Nanobody design against an actinomycete MarR family regulator

The target was a DNA-binding MarR family transcriptional regulator from Actinomycetes.

Target sequence: MHSSDAPEGASPPDKLWSLVTWLVGHVYVDSRRLVTDAFGNSTSRTDLAVLAGLAEYGPVSQAVLGRRLGMNLGDMVAVLKRLEAQAWVTRREDPQDRRRHTIAITDDGAAALDRLEERALAAQAELLEPLSPPQREQLVTLLQTIVGHHRDYRRPEGGASGTPA

Starting nanobody (VHH), numbered sequentially along the chain: QVQLQESGGGLVQAGGSLRLSCAASGSISNFYSMGWYRQAPGKQRELVAAINNVGDTTYANSVKGRFTISRDNAANTVYLQMNSLKPEDTAVYYCNVEEAVTRYDEISYWGQGTQVTVSS

Modelled complex:
């Protein structure tokens, strides 16, 4: 028998319920749980991001990869070590500067990317279940707009460019 | 200028243990990653274990549960405790440290390697 002895509790205050920053925080918690369940404990959404980037860009320096993905050095190093440990990427000295590295996805990494993408899409479908297909499309577009603005991603030639913070 | 000195390699029977150490000389306070790679004859160099500046560790699947990496930041030294050694662990083990240059960029330093030989 469950006994509720909570003091006078309340749903979130109306002022918080209308704040995007508060709402995104709660959506993030549920998103993290669903992705963790889908990926298991040995992989993360940043593993997916790095593999996807390498599959699309081809072999690139660690610095270029970090800038394009908006990942700081500490996070990028952690992800790359994890992916190397699984032989999903290779890392070798840049022939023009042996203190730097060129990163490339392996065949095993590409196979892992396919599996992680399938799991990520399943987790996304579960997260967005209460939304209609047009609402899901609108949400993606709105989030891309916000992400693009704050990351200073350069898309067309001559646009503003900067290092993501 | 960073120099790395590995020690602790040698010959050991299967099931035995070895402890590798790698001391970094020079004024280095911003290593993001220290770790160990190995290369057996005819094989590509592979990551064995890595540890970052906050203590998070990564291990190759082949060594999980048998090897433990640790670091002493005050001494700029990284250690690899290798237990339950197998003949397939036979390789030259290389110390690797990575120093941040920019927000996105780093440079690597490598040791000269220490031989580990595990006899059956």
């Amino acid at each position: 028998m469950h006994s509720s002895d909570a003091p006078e509790g309340a749903s979130p205050p109306d002022k918080l319920w209308s704040l995007v920053t508060w709402l995104v925080g709660h959506v993030y918690v549920d998103s993290r749980r669903l992705v963790t369940d889908a990926f298991g404990n040995s992989t993360s959404r940043t593993d997916l991001a790095v593999l996807a980037g390498l599959a699309e860009y081809g072999p690139v320096s660690q610095a270029v990869l970090g800038r394009r993905l908006g990942m700081n050095l500490g996070d990028m190093v952690a992800v790359l070590k994890r992916l190397e440990a699984q032989a999903w990427v290779t890392r070798r000295e840049d022939p023009q500067d042996r203190r730097r590295h060129t990163i490339a996805i392996t065949d095993d990494g590409a196979a892992a990317l396919d599996r992680l993408e399938e799991r990520a899409l399943a987790a996304q479908a579960e997260l967005l279940e209460p939304l209609s297909p047009p609402q899901r499309e609108q949400l993606v577009t709105l989030l891309q707009t916000i992400v693009g603005h704050h990351r200073d991603y350069r898309r067309p030639e001559g646009g503003a460019s900067g290092t993501p913070a | 200028q960073v120099q790395l000195q590995e020690s602790g390699g040698g010959l050991v029977q299967a099931g035995g243990s070895l402890r590798l150490s790698c001391a970094a000389s020079g004024s280095i306070s911003n290593f993001y990653s220290m770790g160990w790679y190995r290369q057996a004859p005819g094989k590509q160099r592979e990551l064995v274990a890595a540890i970052n500046n906050v203590g998070d560790t990564t291990y190759a699947n082949s060594v999980k549960g048998r090897f433990t990496i640790s670091r002493d930041n005050a001494a700029n030294t990284v250690y690899l405790q290798m237990n339950s050694l197998k003949p397939e662990d036979t390789a030259v083990y290389y110390c690797n440290v990575e120093e941040a240059v920019t927000r996105y960029d780093e440079i690597s330093y490598w040791g000269q390697g220490t031989q580990v030989t595990v006899s059956s």

All structures and binding outcomes here came from computation, and none was measured.

The first mutant was S33F+T102Y. In the starting design, which served as the initial reference, S33 in CDR1 grazed the target's V77 and K81, and T102 in CDR3 grazed its L73. The mutant ranked lower. It had no reliable pose, perhaps because one or both rings were too bulky for these spots.

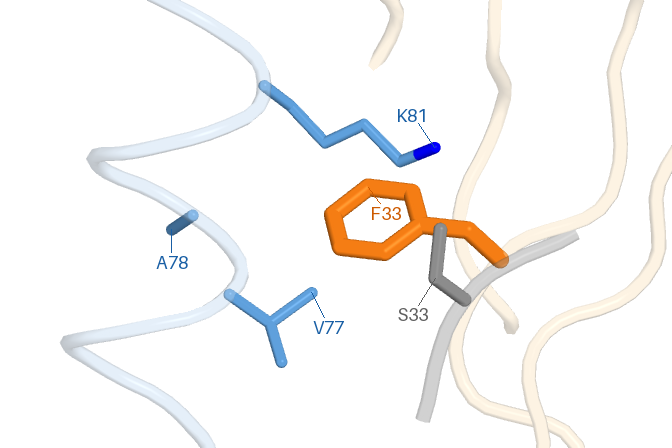
S33F beside target V77, A78 and K81, with the old side chain gray, the new one orange and target residues blue. Dashes in these pictures mark polar contacts in a single prediction; only those that persist from model to model count as bonds in the text.

Y32S+E106H changed a CDR1 tyrosine that lay against target L73 and G74, and a CDR3 glutamate that hydrogen-bonded to target Q62 and packed against Q62 and L73. This pair ranked below the reference, with no confident placement on the target. Serine offers little surface to a leucine, a plausible cost, though the histidine may also have contributed.

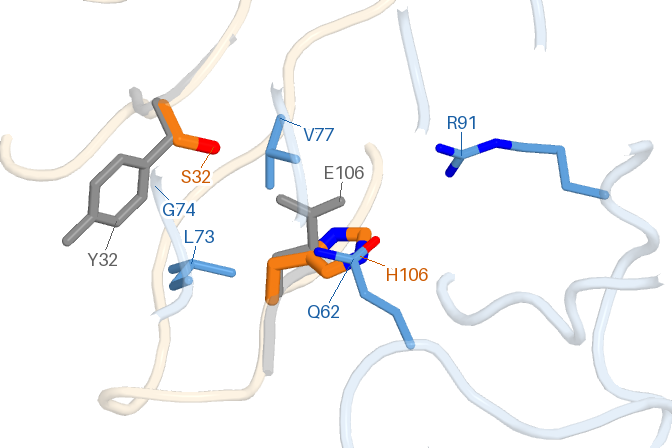
Y32S and E106H with target Q62, L73, G74, V77 and R91.

T58K+E106D shortened the same glutamate and replaced a CDR2 threonine that rested on target K81. The ranking fell, and the complex could not be modelled with confidence. A lysine beside K81 could be repelled, while aspartate might not reach Q62 and L73.

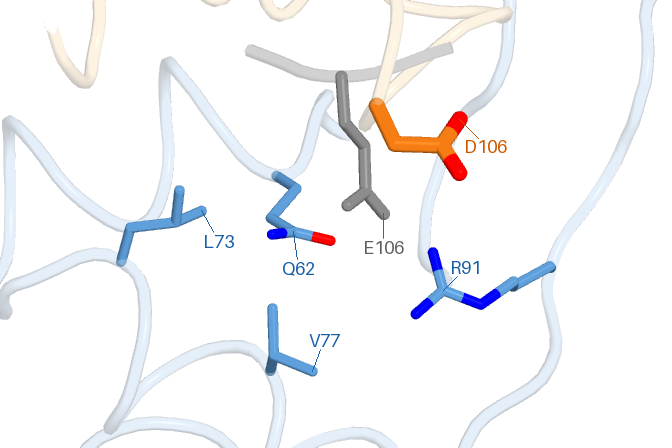
E106D with target Q62, L73, V77 and R91.

S33D+D105K put an acid at the lightly touching S33 and reversed the charge of CDR3's D105, which packed against target A63 and formed a salt bridge with R100. It ranked lower and gave no dependable pose. Facing R100 with another positive charge was a likely cause, although the effect of D33 could not be separated.

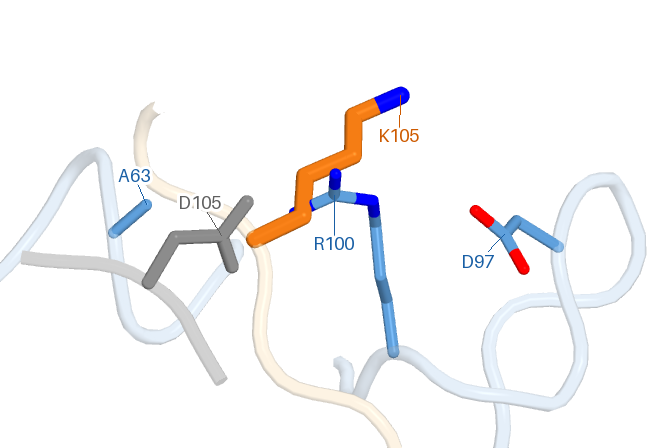
D105K laid onto the earlier design's pose, near target A63, D97 and R100.

E98D+D105I altered two CDR3 acids: E98, salt-bridged to target K81 and R91, and D105, paired with R100. The reference again ranked higher. No convincing complex emerged, possibly because isoleucine cannot pair with arginine and the shorter D98 could not span two partners.

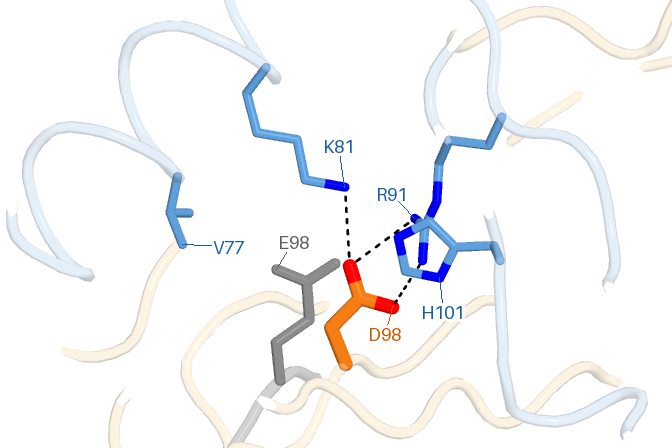
E98D among target V77, K81, R91 and H101.

In T58I+I107Y, the old threonine touched target K81 and the old CDR3 isoleucine touched R99. The mutant ranked higher and became the reference. I58 now packed against both K81 and R82, and Y107 against both R99 and R100. The binder's Y109 also met R99, while its S108 lost a hydrogen bond to H101. Lysine and arginine have long aliphatic stems, and arginine's flat tip can stack on rings, so either change may have helped by covering more of them.

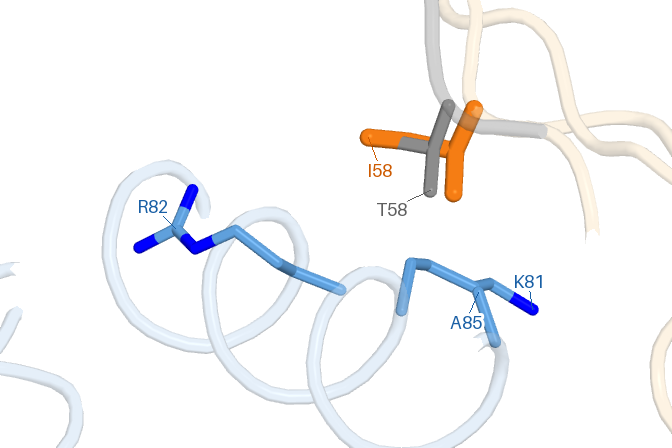
T58I beside target K81, R82 and A85.

D105M+Y107R removed the acid that paired with target R100 and the tyrosine lying across R99 and R100. It ranked far lower, and its binding mode was uncertain. Losing a negative charge and adding a positive one beside two arginines probably made this stretch of CDR3 a poor electrostatic match.

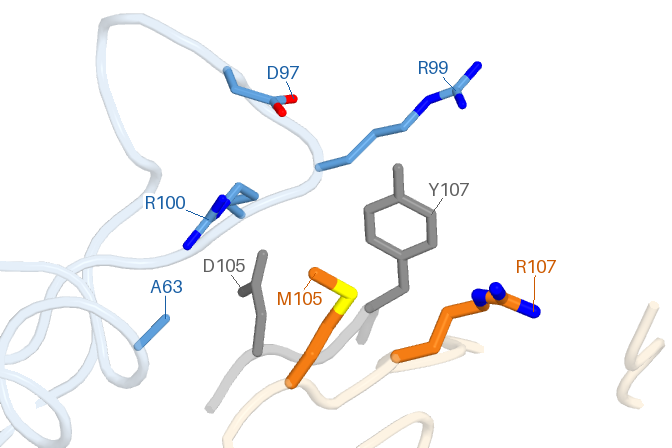
D105M and Y107R near target A63, D97, R99 and R100.

N96Q+E106Y lengthened a CDR3 asparagine that only brushed target K81 and replaced E106, which in this reference touched Q62 and formed a salt bridge with R91. The pair ranked higher, and both changes were carried forward. Q96 hydrogen-bonded to K81. Y106 made a backbone hydrogen bond with Q62 and packed against Q62, L73 and V77. A large ring on this partly hydrophobic patch may have outweighed the lost salt bridge, though the new bond at 96 could share the credit.

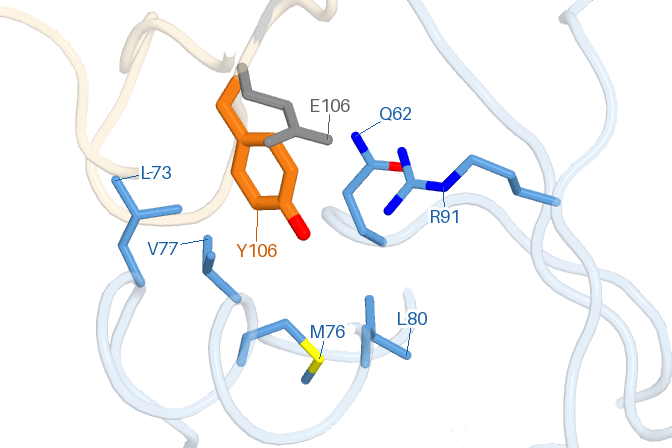
E106Y with target Q62, L73, M76, V77, L80 and R91.

S33E+Y107I placed glutamate where serine skimmed target V77 and K81, and returned the tyrosine covering R99 and R100 to isoleucine. The result ranked far below the reference and lacked a trustworthy pose. Isoleucine had been compatible with a pose in the starting design, so suspicion fell partly on E33, which may have been too large or too polar beside V77.

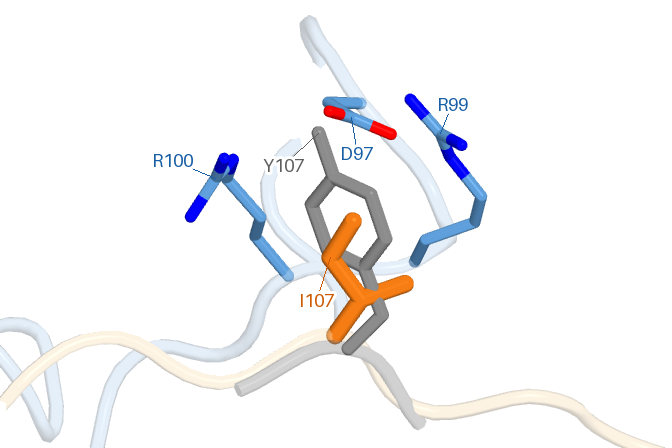
Y107I near target D97, R99 and R100.

Y104L+D105E+S108Y changed three CDR3 residues. Y104 lay on target G66, R67 and M71, and D105 paired with R100. S108 now hydrogen-bonded to R91 and H101, and its backbone bonded to that of R99. The ranking dropped steeply, and no pose was credible. Glutamate kept the charge at 105, so the likelier causes were the lost ring at 104 or crowding by tyrosine at 108.

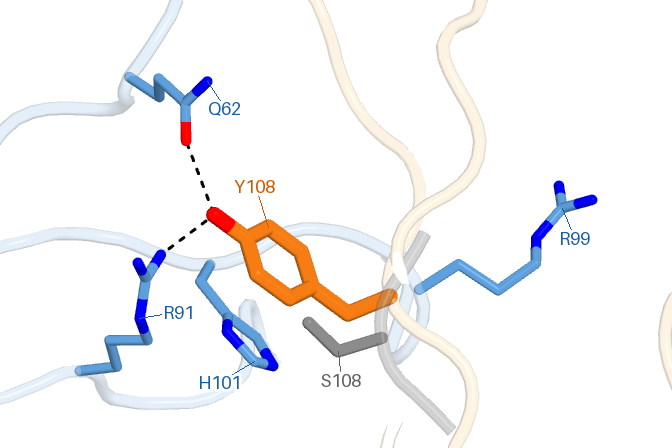
S108Y among target Q62, R91, R99 and H101.

D105N+Y106P neutralized the acid that touched target A63 and R100, and put proline in place of the tyrosine on Q62, L73 and V77. This mutant ranked far lower. N105 barely reached A63 and made no salt bridge, while P106 kept Q62 and L73 but lost V77 and the backbone hydrogen bond. The binder's Y104 also came off G66 and R67, although its Y37 gained a hydrogen bond to R91. Proline lacks a backbone NH and restricts loop shape, which may have compounded the loss of charge.

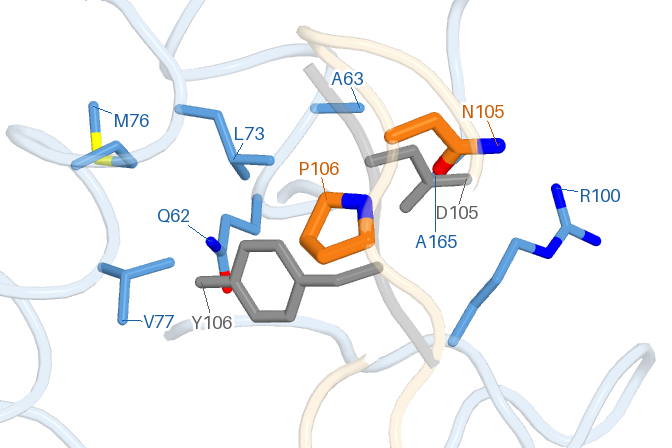
D105N and Y106P with target Q62, A63, L73, M76, V77 and R100.

I58V+E98F+D105T trimmed the isoleucine on target K81 and R82 and replaced the acids bridging to K81, R91 and R100. It fell far below the reference, with no well-defined complex. Removing the partners of three basic residues probably mattered more than the methyl group lost at 58.

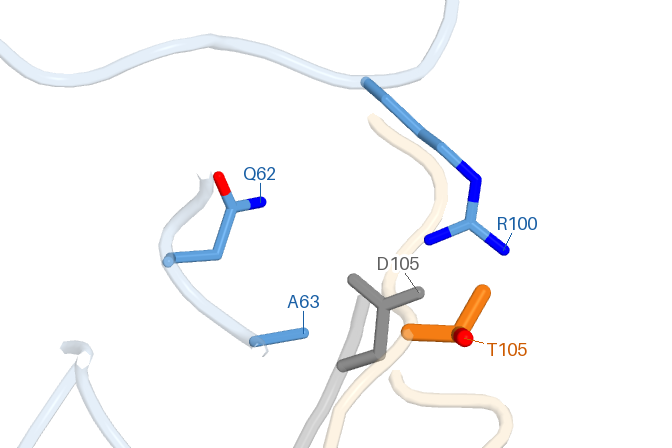
D105T laid onto the earlier design's pose, near target Q62, A63 and R100.

E98A+S108N changed two binder residues that shared target R91, with E98 also pairing with K81 and S108 also bonding to H101 and R99. The mutant ranked much lower and could not be placed confidently. Alanine cannot form salt bridges, and asparagine may have fitted poorly where the smaller serine had sat.

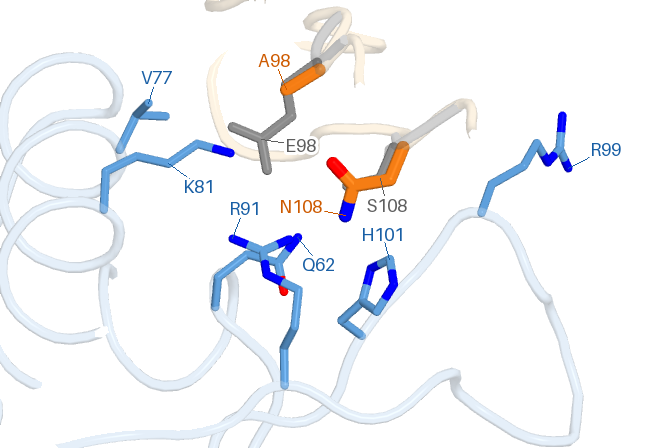
E98A and S108N laid onto the earlier design's pose, with target Q62, V77, K81, R91, R99 and H101.

Y32L+D105E replaced the tyrosine on target L73 and G74 and lengthened the acid at A63 and R100. It ranked higher and took over as the reference. L32 packed against L73 and V77, a natural match of aliphatic side chains that may explain the gain. E105 retained both the A63 contact and the R100 salt bridge, suggesting that the trouble with Y104L+D105E+S108Y had lain at 104 or 108.

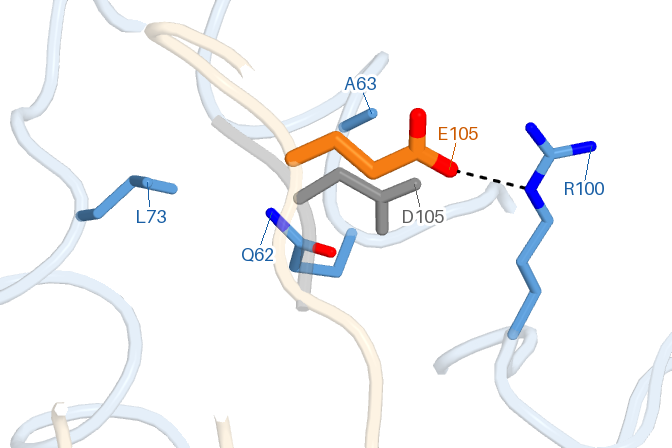
D105E with target Q62, A63, L73 and R100.

I28T+S33A+Q96N changed a CDR1 isoleucine with no steady target contact, the serine at the edge of target V77 and K81, and the glutamine hydrogen-bonded to K81. The combination ranked above the reference and was kept. A33 packed against K81, and the restored N96 preserved the hydrogen bond. The binder's E98 gained packing against K81, and its framework W110 against R91. A small nonpolar residue at 33 may have let the surfaces settle closer. T28 still made no steady contact, so the contacts did not explain any effect it had.

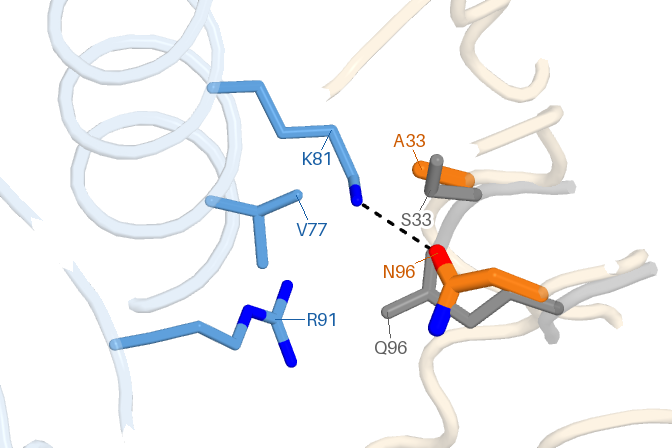
S33A and Q96N with target V77, K81 and R91.

That mutant was the best design overall. It ranked far higher than the start, had a confidently predicted interface, and carried the net changes I28T+Y32L+S33A+T58I+D105E+E106Y+I107Y.

Final sequence: QVQLQESGGGLVQAGGSLRLSCAASGSTSNFLAMGWYRQAPGKQRELVAAINNVGDTIYANSVKGRFTISRDNAANTVYLQMNSLKPEDTAVYYCNVEEAVTRYEYYSYWGQGTQVTVSS

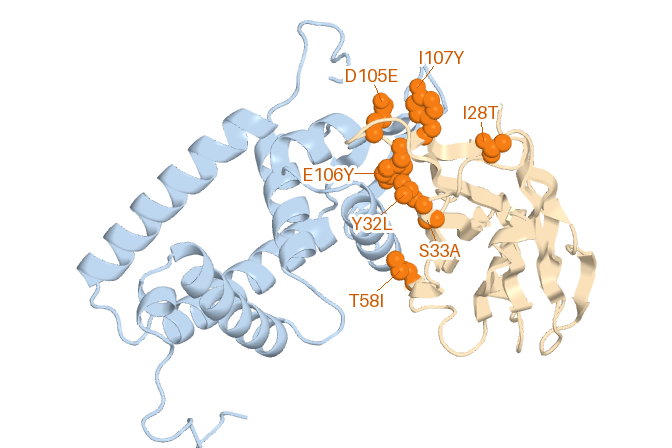
The final complex, with the target pale blue, the binder pale orange and side chains that differ from the start as orange spheres.

The predictions favored a binder that met this target's basic surface with well-placed acids, though no change was tested alone. In CDR3, that meant glutamate at 98 for target K81 and R91, and aspartate or glutamate at 105 for R100. They also favored tyrosines at 104 against target G66 and R67, at 106 against Q62, V77 and H101, and at 107 across R99 and R100. Serine suited 108, where it bonded to target R91 and the R99 backbone, and an amide at 96 could bond to K81.

Outside CDR3, the models preferred leucine at 32 for target L73 and V77, a small residue such as alanine at 33, and isoleucine at 58 along K81 and R82. The binder's framework also carried part of the interface, with Y37 bonding to target K81, E84 and R91, R45 pairing with E93, and L47 packing against K81 and A85, although these positions were never varied.

The changes to avoid, judging by the lower-ranked mutants, were loss of the acid at 105, any replacement of E98, and positive charge at 58, 105 or 107. Bulky or acidic residues at 33, serine at 32, leucine at 104, histidine, aspartate or proline at 106, and larger side chains at 108 likewise appeared only in mutants that the predictions disfavored.